# Fitting a minibinder to a rubrerythrin domain

The binder covers a helical surface of a rubrerythrin diiron-binding domain-containing protein, where hydrophobic and aromatic side chains lie among charged, mostly acidic ones. It is a 76-residue minibinder that meets this surface chiefly through its first helix.

Target sequence: MESSSENIDNLLIEAMNAEIKAKEFYIYASEKAQSKAGKKLFKELADFEQNHYDRVKGIIQTRKNGQKVEDIFSSPGIPSVRSEIEGEFEPNKDEVAMVIDLAIKAEKNAQERYLKIAKMLKDEKEKQIFSNLAQDEKNHQRILEDEFYNLSNKGTIIWE

Starting binder sequence: NIKVSKENKHDLKFMTLNFNFFSEQLIKALEKVKKNGGKASEEEMGNMKSFVAKMIDSAEGLIKTFDQIEKDDAEQ

Predicted complex (target, then binder):
Amino acid sequence: MESSSENIDNLLIEAMNAEIKAKEFYIYASEKAQSKAGKKLFKELADFEQNHYDRVKGIIQTRKNGQKVEDIFSSPGIPSVRSEIEGEFEPNKDEVAMVIDLAIKAEKNAQERYLKIAKMLKDEKEKQIFSNLAQDEKNHQRILEDEFYNLSNKGTIIWE
Amino acid sequence: NIKVSKENKHDLKFMTLNFNFFSEQLIKALEKVKKNGGKASEEEMGNMKSFVAKMIDSAEGLIKTFDQIEKDDAEQ
């Protein structure tokens, strides 16, 4: 018989799998970008998705063992876009912009998934962990939207 | 007067830009078809349709954002 606990476990597994796919997608995106800035941006985003995968996997295992989940994991912040710095030209700008558009949709879906998980959890500490994960994905979305703007208007990526 | 939040202003700008980008991609694709004697492959047709689908999604998002702006103003 399914229970609310099993429903949460299914959502956590889906989130973990989505993080794997997001990482793979960002590795693909880094290969499509021809600029150093573009490659660096996508490789850093892939690393963040690996971090999210590891955190969700650890949470699943901790819950399975009956242990209380603590927010002992930290995520490195992604630096904000520096608008004063002239960007690096991206020779593959149209394809990279299309890839970024797909990534923005995926980041929005990840936000919704983490917020749904947070809403279903009863422990306030656990809720906060997933709310923070959702905020990380929103930050990723904002960075990607800014780079989409730069690519579409200037043909450049601003990332250091 | 209706106030537009910083977040809604950003969303309006992004979705407008997104619409314009895919419109430009559609124009480029049509120019390529013209150069190929007015013939498009199944893949090229699929790509052009997907560009239009993204333009539709952006336009719908713009309308929803304007609706949200009006809702936010009514809840002052």

All structures and outcomes here come from computation, and no affinity has been measured.

At the outset, binder F14 and F21 flank target F148, with F14 reaching toward target I104 and F21 toward A97 and M98. Binder H10 meets target R142 and E145, while F51 and K54 reach from the second helix to target M98 and D101. Each candidate edits the binder and is compared with the working design, the best so far, which changes only when predicted affinity increases.

## Candidate 1: F21K+F22N

With F21K+F22N, predicted affinity decreases sharply. Binder F21 had covered target D94, A97, M98 and F148, and F22 had rested against D101. The candidate cannot be docked reliably, so its contacts are unknown. Losing two neighboring rings probably removes too much nonpolar surface, though their separate roles cannot be judged here.

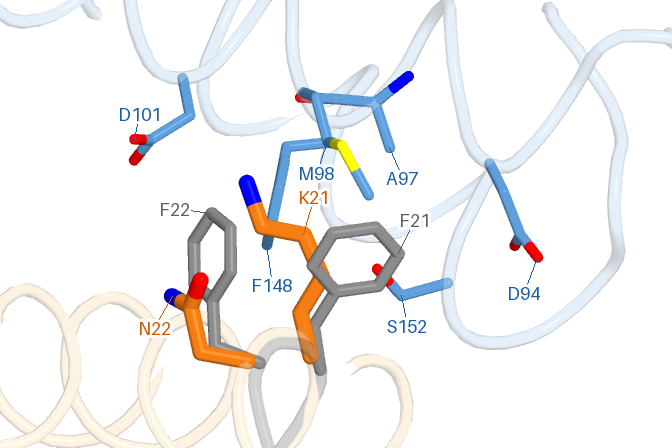
F21K+F22N overlaid on the earlier pose near target A97, M98, D101 and F148, with old side chains gray, new ones orange and target residues blue. These views use one predicted model apiece and draw its polar contacts as dashes; the text counts only contacts that most of the models share.

## Candidate 2: E7A+F14Y+L17I

E7A+F14Y+L17I leaves predicted affinity essentially unchanged. Binder A7 gives up salt bridges to target K138 and R142, and I17 keeps target F148 and Y149 but loses S152. Binder Y14 meets target I104, E145 and F148, as phenylalanine did. The site appears to accept a hydroxyl on the ring, although gains and losses could be canceling.

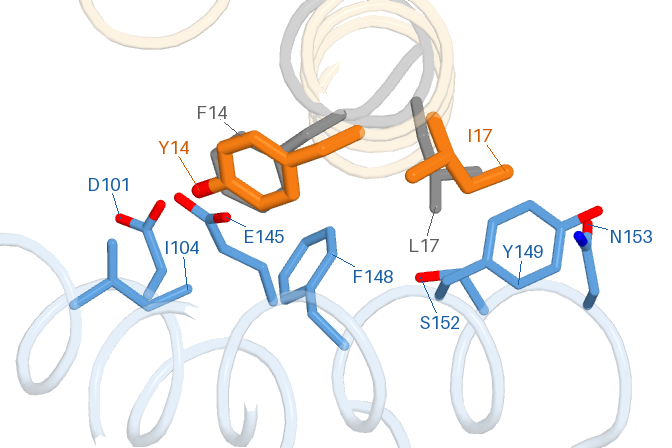
F14Y+L17I beside target I104, E145, F148, Y149 and S152.

## Candidate 3: L17S

Predicted affinity increases with L17S. Leucine had touched target F148, Y149 and S152, whereas serine touches only Y149. Elsewhere, binder H10 gains a hydrogen bond to target D146. A smaller side chain may let the helix settle more favorably, which would outweigh the lost packing. L17S enters the working design.

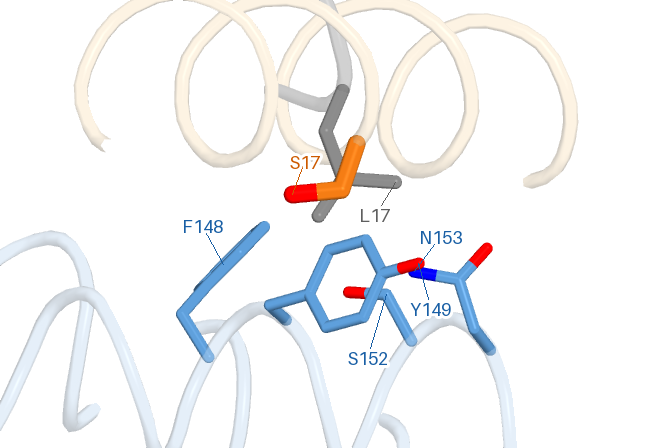
L17S beside target F148, Y149, S152 and N153.

## Candidate 4: K13F+F14W+S17L

K13F+F14W+S17L brings a large decrease in predicted affinity. Binder K13 had lain against target Y149, but F13 finds no lasting partner. Binder W14 keeps the phenylalanine's neighbors, and L17 recovers its old contacts while the bond from H10 to target D146 disappears. Binder N18 also leaves target F148. Restoring leucine plausibly undoes the earlier gain, but the new rings may contribute.

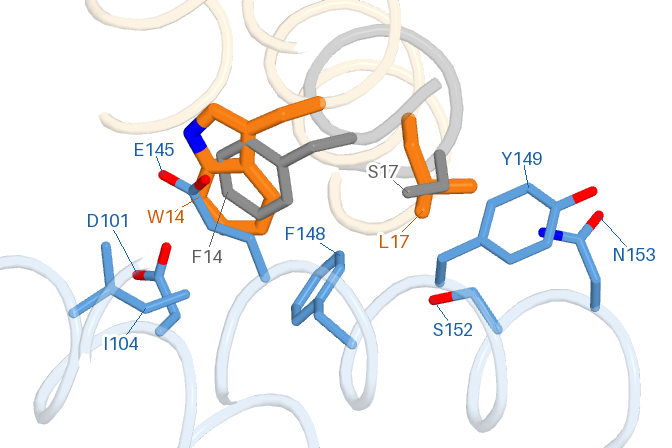
F14W+S17L near target I104, E145, F148, Y149 and S152.

## Candidate 5: K13R+F21L

For K13R+F21L, predicted affinity decreases steeply. Binder R13 rests on target Y149 just as lysine did. Binder L21 retains target A97 and F148 but no longer reaches D94 or M98, and binder F51 loses M98 too. The likelier cause is therefore position 21, where leucine seems too small to span the patch.

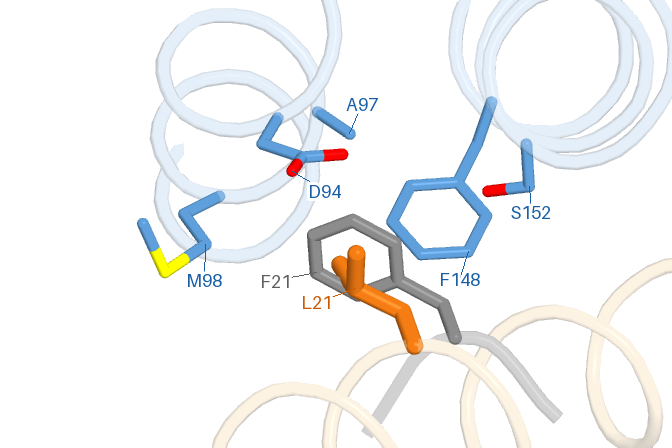
F21L among target D94, A97, M98 and F148.

## Candidate 6: F21Q+F51L

A large decrease in predicted affinity follows F21Q+F51L. Both original rings had touched target M98, and the candidate has no trustworthy binding pose. Polar glutamine is probably a poor cover for target A97, M98 and F148, though the edit on the second helix may add to the loss.

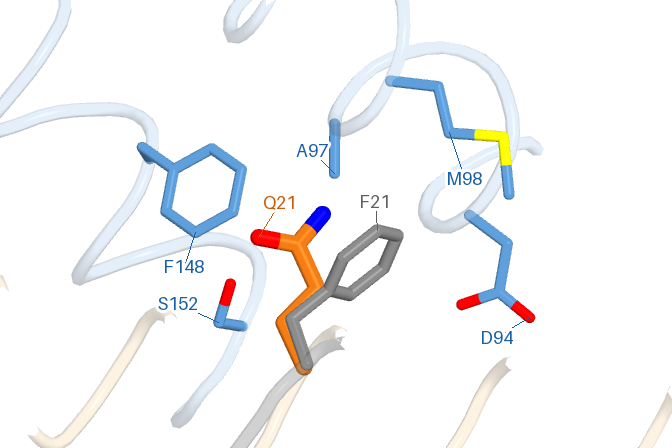
F21Q overlaid on the earlier pose near target A97, M98 and F148.

## Candidate 7: H10L+K13G+F14E

Predicted affinity decreases greatly with H10L+K13G+F14E. The model gives no dependable placement, so any explanation rests on chemistry. Leucine cannot make the hydrogen bonds that binder H10 made to target E145 and D146. Glycine removes the side chain on target Y149 and tends to destabilize helices. Glutamate replaces the ring on target I104 and F148 with a negative charge near E145.

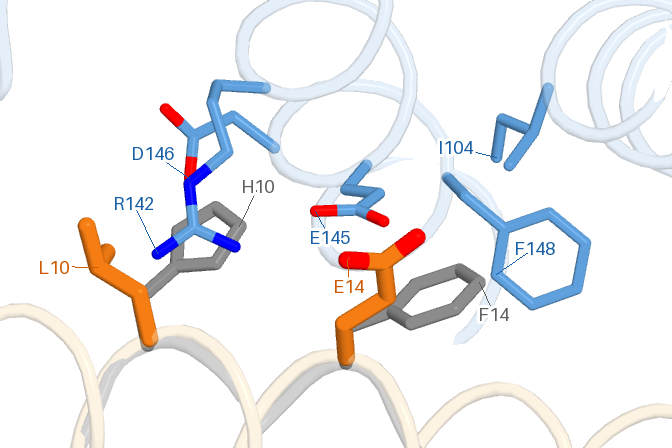
H10L+F14E overlaid on the earlier pose near target I104, R142, E145, D146 and F148.

## Candidate 8: N18R+S23A+L30K

N18R+S23A+L30K increases predicted affinity. Binder R18 turns the asparagine's hydrogen bond with target D101 into a salt bridge and still lies against F148. Arginine suits this spot, with a hydrocarbon stem for the ring and a charged tip for the acid. Binder positions 23 and 30 stay clear of the target, while V4 and K9 pick up target W159. The salt bridge is a plausible cause but is not isolated, and all three edits are carried forward.

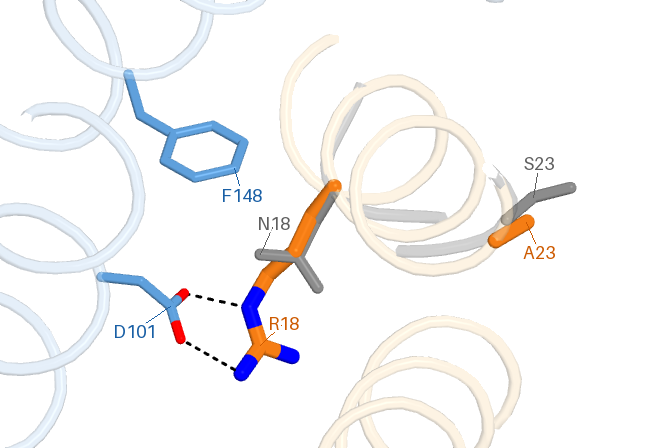
N18R+S23A, with target D101 and F148 drawn.

## Candidate 9: F14R

With F14R alone, predicted affinity decreases sharply. Arginine forms a salt bridge with target E145, but abandons I104 and F148 and brings its charge close to R142. Binder H10 also loses its packing on target R142 and its hydrogen bond to E145. The new ion pair apparently cannot repay the loss of the ring and the disturbance around it.

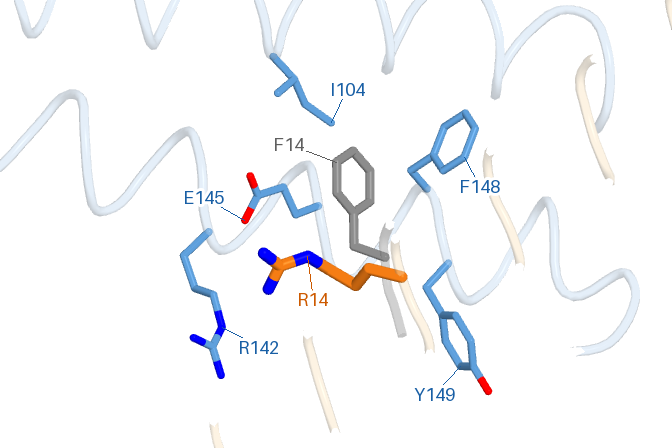
F14R among target I104, R142, E145 and F148.

## Candidate 10: K9R+S17A+F21W

Predicted affinity holds about level with K9R+S17A+F21W. Binder R9 only grazes target W159. Binder A17 stays on target Y149 but lacks the hydrogen bond that serine now makes to S152, suggesting that smallness matters more than the hydroxyl. Binder W21 preserves most of the phenylalanine's contacts and hydrogen-bonds to target D94, while Q25 loses its own bond there. A larger aromatic seems acceptable at position 21.

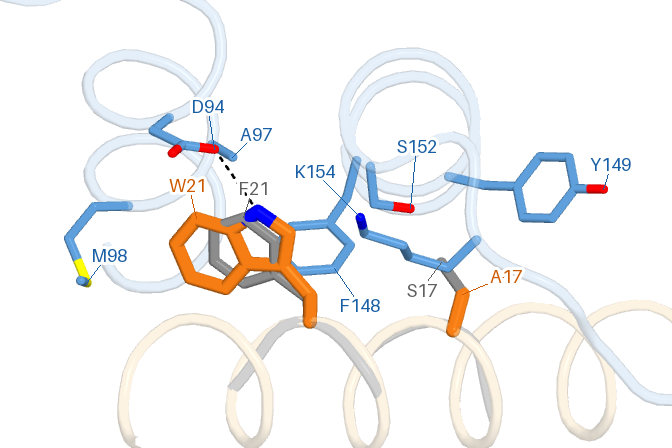
F21W+S17A near target D94, A97, M98, F148, Y149 and S152.

## Candidate 11: F14M+E24D+Q25P

F14M+E24D+Q25P causes a steep decrease in predicted affinity. Binder M14 keeps target E145 and F148 but misses I104. The shorter D24 loses a salt bridge to target K154, and P25 gives up the glutamine's contacts with target D94 and M98. Proline also interrupts a helix's backbone hydrogen bonding, so methionine cannot be assigned the whole loss.

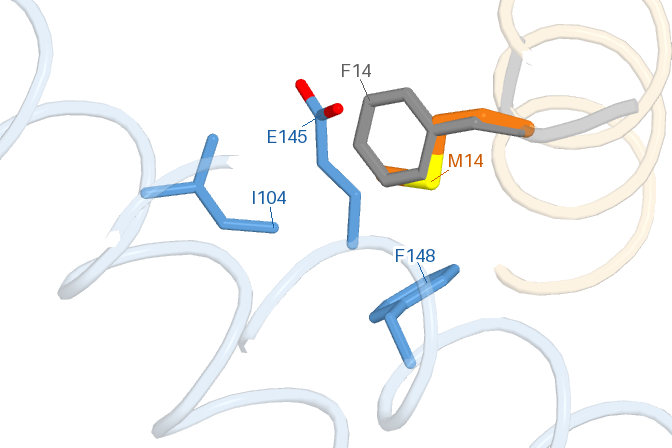
F14M beside target I104, E145 and F148.

## Candidate 12: F22K

Predicted affinity decreases greatly with F22K. Binder F22 had packed against target D101, and lysine forms a salt bridge with it instead. Binder contacts with target I157 and W159 also vanish. The exchange looks attractive on paper, but binder R18 and K54 already pair with D101. Another cation may crowd them, or the ring may support the binder's fold.

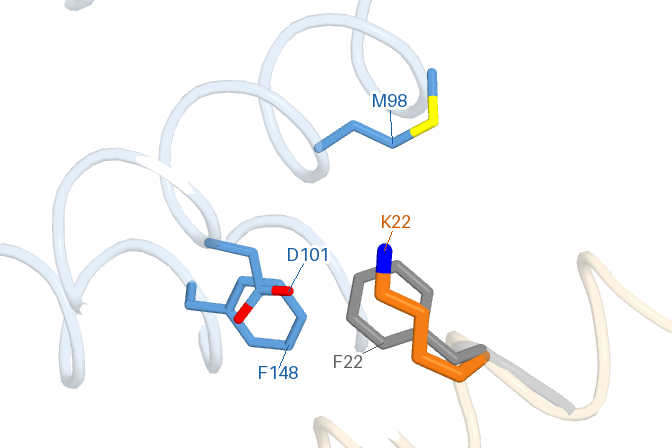
F22K near target M98, D101 and F148.

## Candidate 13: F51L+K54R

F51L+K54R makes little difference to predicted affinity. Binder L51 only brushes target M98, while R54 preserves the salt bridge to D101. Contacts with target I157 and W159 disappear again, here without evident cost. The second helix seems tolerant of conservative edits, which points to F21Q as the main problem in candidate 6.

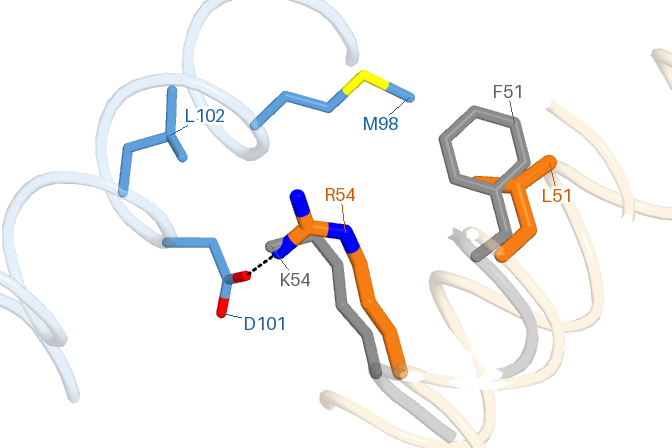
F51L+K54R beside target M98, D101 and L102.

## Candidate 14: F14K

The single edit F14K produces a large decrease in predicted affinity. Lysine leaves target I104 and F148 to form salt bridges with E145 and D146. The binder shifts, and its E7 loses the bridge to target K138. As with arginine, the charge seems drawn toward the acids and away from the nonpolar surface that the ring covered.

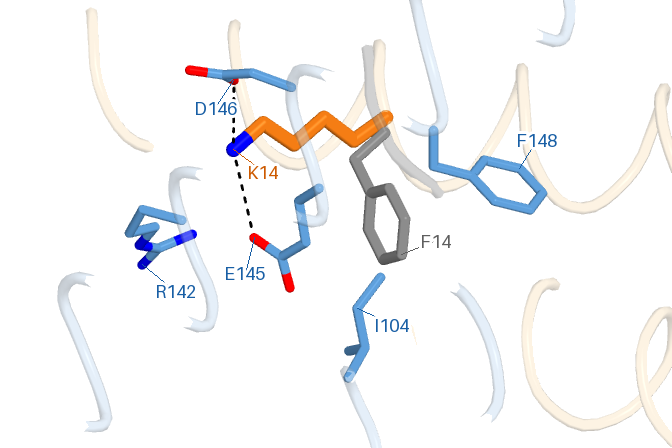
F14K among target I104, E145, D146 and F148.

## Candidate 15: M15K+A23S

With M15K+A23S, predicted affinity increases. Neither binder position has a steady target partner before or after. Elsewhere, binder S17 gains a hydrogen bond to target N153 and Q25 packs against D94, while contacts with target I157 and W159 fade. The bond to N153 also appeared in candidates 11, 12 and 14, so the contacts do not readily explain the gain. Both edits join the working design, returning position 23 to serine.

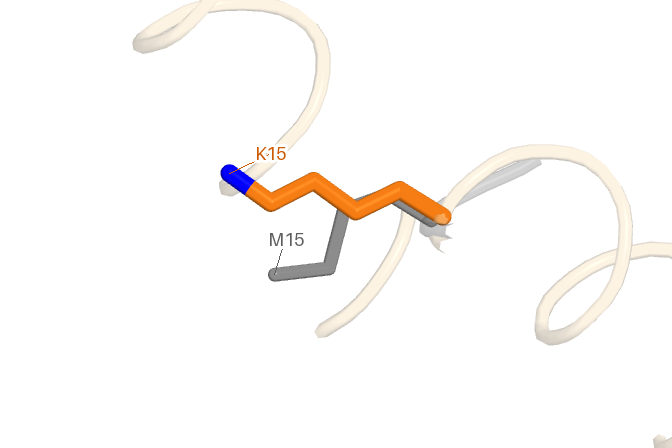
M15K, with no target residue close enough to be drawn.

## Candidate 16: D11Y+F21K

Predicted affinity decreases with D11Y+F21K. Binder D11 had formed a salt bridge with target R142 while lying near the like charge of E145, and tyrosine scarcely touches either. Binder K21 bridges to target D94 and keeps F148 and S152, but uncovers A97 and M98. Binder F22 picks up M98, perhaps compensating in part. The result fits a preference for a ring at position 21, though the lost bridge to R142 may also count.

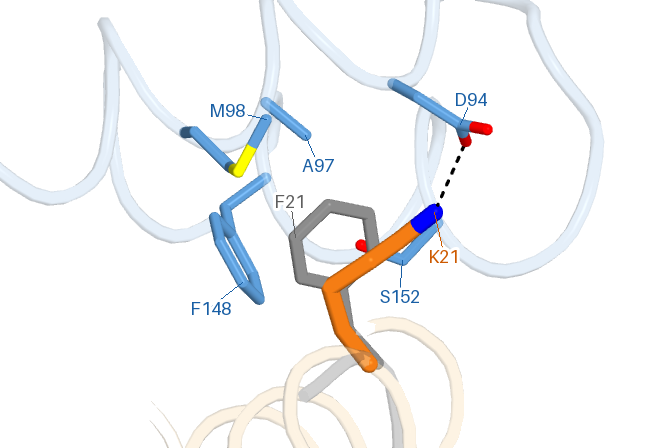
F21K among target D94, A97, M98, F148 and S152.

## Candidate 17: R18M

R18M decreases predicted affinity. Methionine still lies against target F148 but cannot form the salt bridge to D101, and binder S17 loses its hydrogen bonds to target S152 and N153. This single edit shows that arginine contributes to the prediction, probably through its charged tip, and supports a role for N18R in candidate 8.

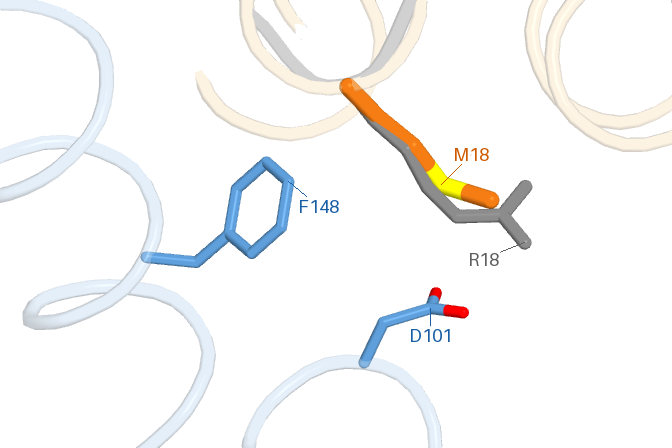
R18M beside target D101 and F148.

## Candidate 18: F14I+S17F+F51I

For F14I+S17F+F51I, the decrease in predicted affinity is large. Binder I14 keeps only target E145, and I51 loses target M98. Binder F17 spreads over target Y149, N153, K154 and G155 but forfeits the serine's hydrogen bonds, and H10 loses its bond to target D146. That bond was also absent with leucine at position 17, hinting that bulk there unseats the helix, although the three edits cannot be separated.

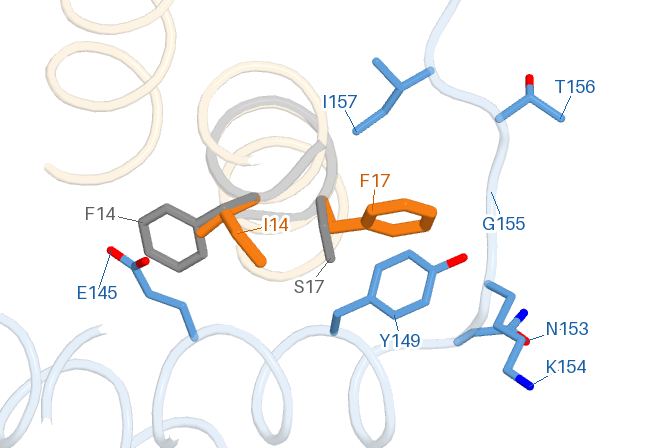
S17F+F14I near target E145, Y149, N153, K154 and G155.

## Candidate 19: H10Q+K28N+K54H

Predicted affinity decreases with H10Q+K28N+K54H. Binder Q10 lacks the histidine's hydrogen bonds to target E145 and D146 and only skims R142. Binder N28 escapes the like charge of target K93 but loses the salt bridge to D94, and the mostly neutral H54 no longer bridges to target D101. Each edit removes a partner for a target acid, so the cost may be shared.

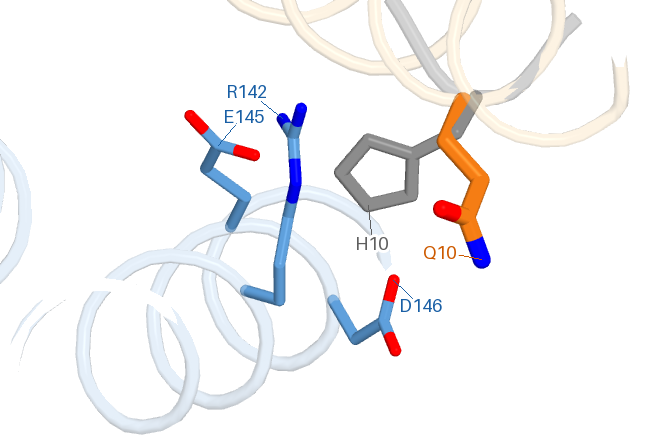
H10Q beside target R142, E145 and D146.

## The resulting design

The best design is candidate 15, which differs from the start by M15K+L17S+N18R+L30K. Its predicted affinity is much higher, and its interface is modelled with confidence.

Final binder sequence: NIKVSKENKHDLKFKTSRFNFFSEQLIKAKEKVKKNGGKASEEEMGNMKSFVAKMIDSAEGLIKTFDQIEKDDAEQ

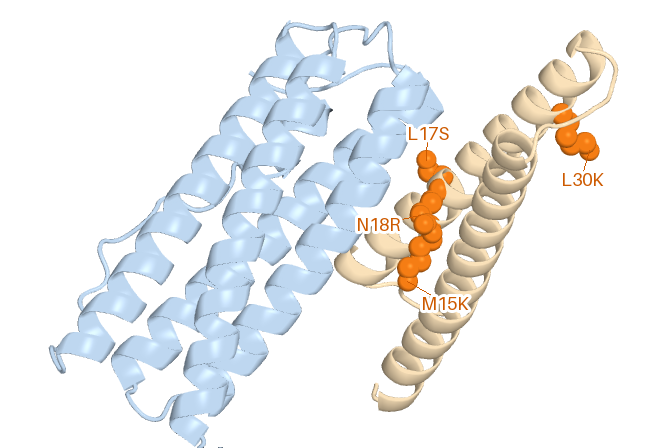
The whole final complex, with the target pale blue, the binder pale orange and side chains that differ from the start as orange spheres.

## What this target wants from a binder

The predictions favor aromatic rings at binder positions 14 and 21, the first covering target I104 and F148 and the second A97, M98 and F148. Phenylalanine serves at both. Tyrosine at 14 and tryptophan at 21 appear tolerated, though each was tried only alongside other edits. Binder F22 is also worth keeping, while F51 seems more forgiving.

Between the two rings, the predictions favor a small residue such as serine at binder position 17, facing target Y149, and arginine at 18, joining target F148 to D101. With less certainty, they support partners for the surrounding acids: binder H10 for target E145 and D146, Q25 and K28 for D94, and lysine or arginine at 54 for D101. The lysines at binder positions 15 and 30 accompany gains, but their individual roles are unresolved.

The predictions disfavor bulk at position 17, proline within the contact helix, and aliphatic or polar replacements for the rings at 14 and 21. Above all, they discourage trading a ring for a positive charge. Such edits at 14, 21 and 22 create salt bridges to this acidic surface, yet predicted affinity decreases in every candidate that carries one.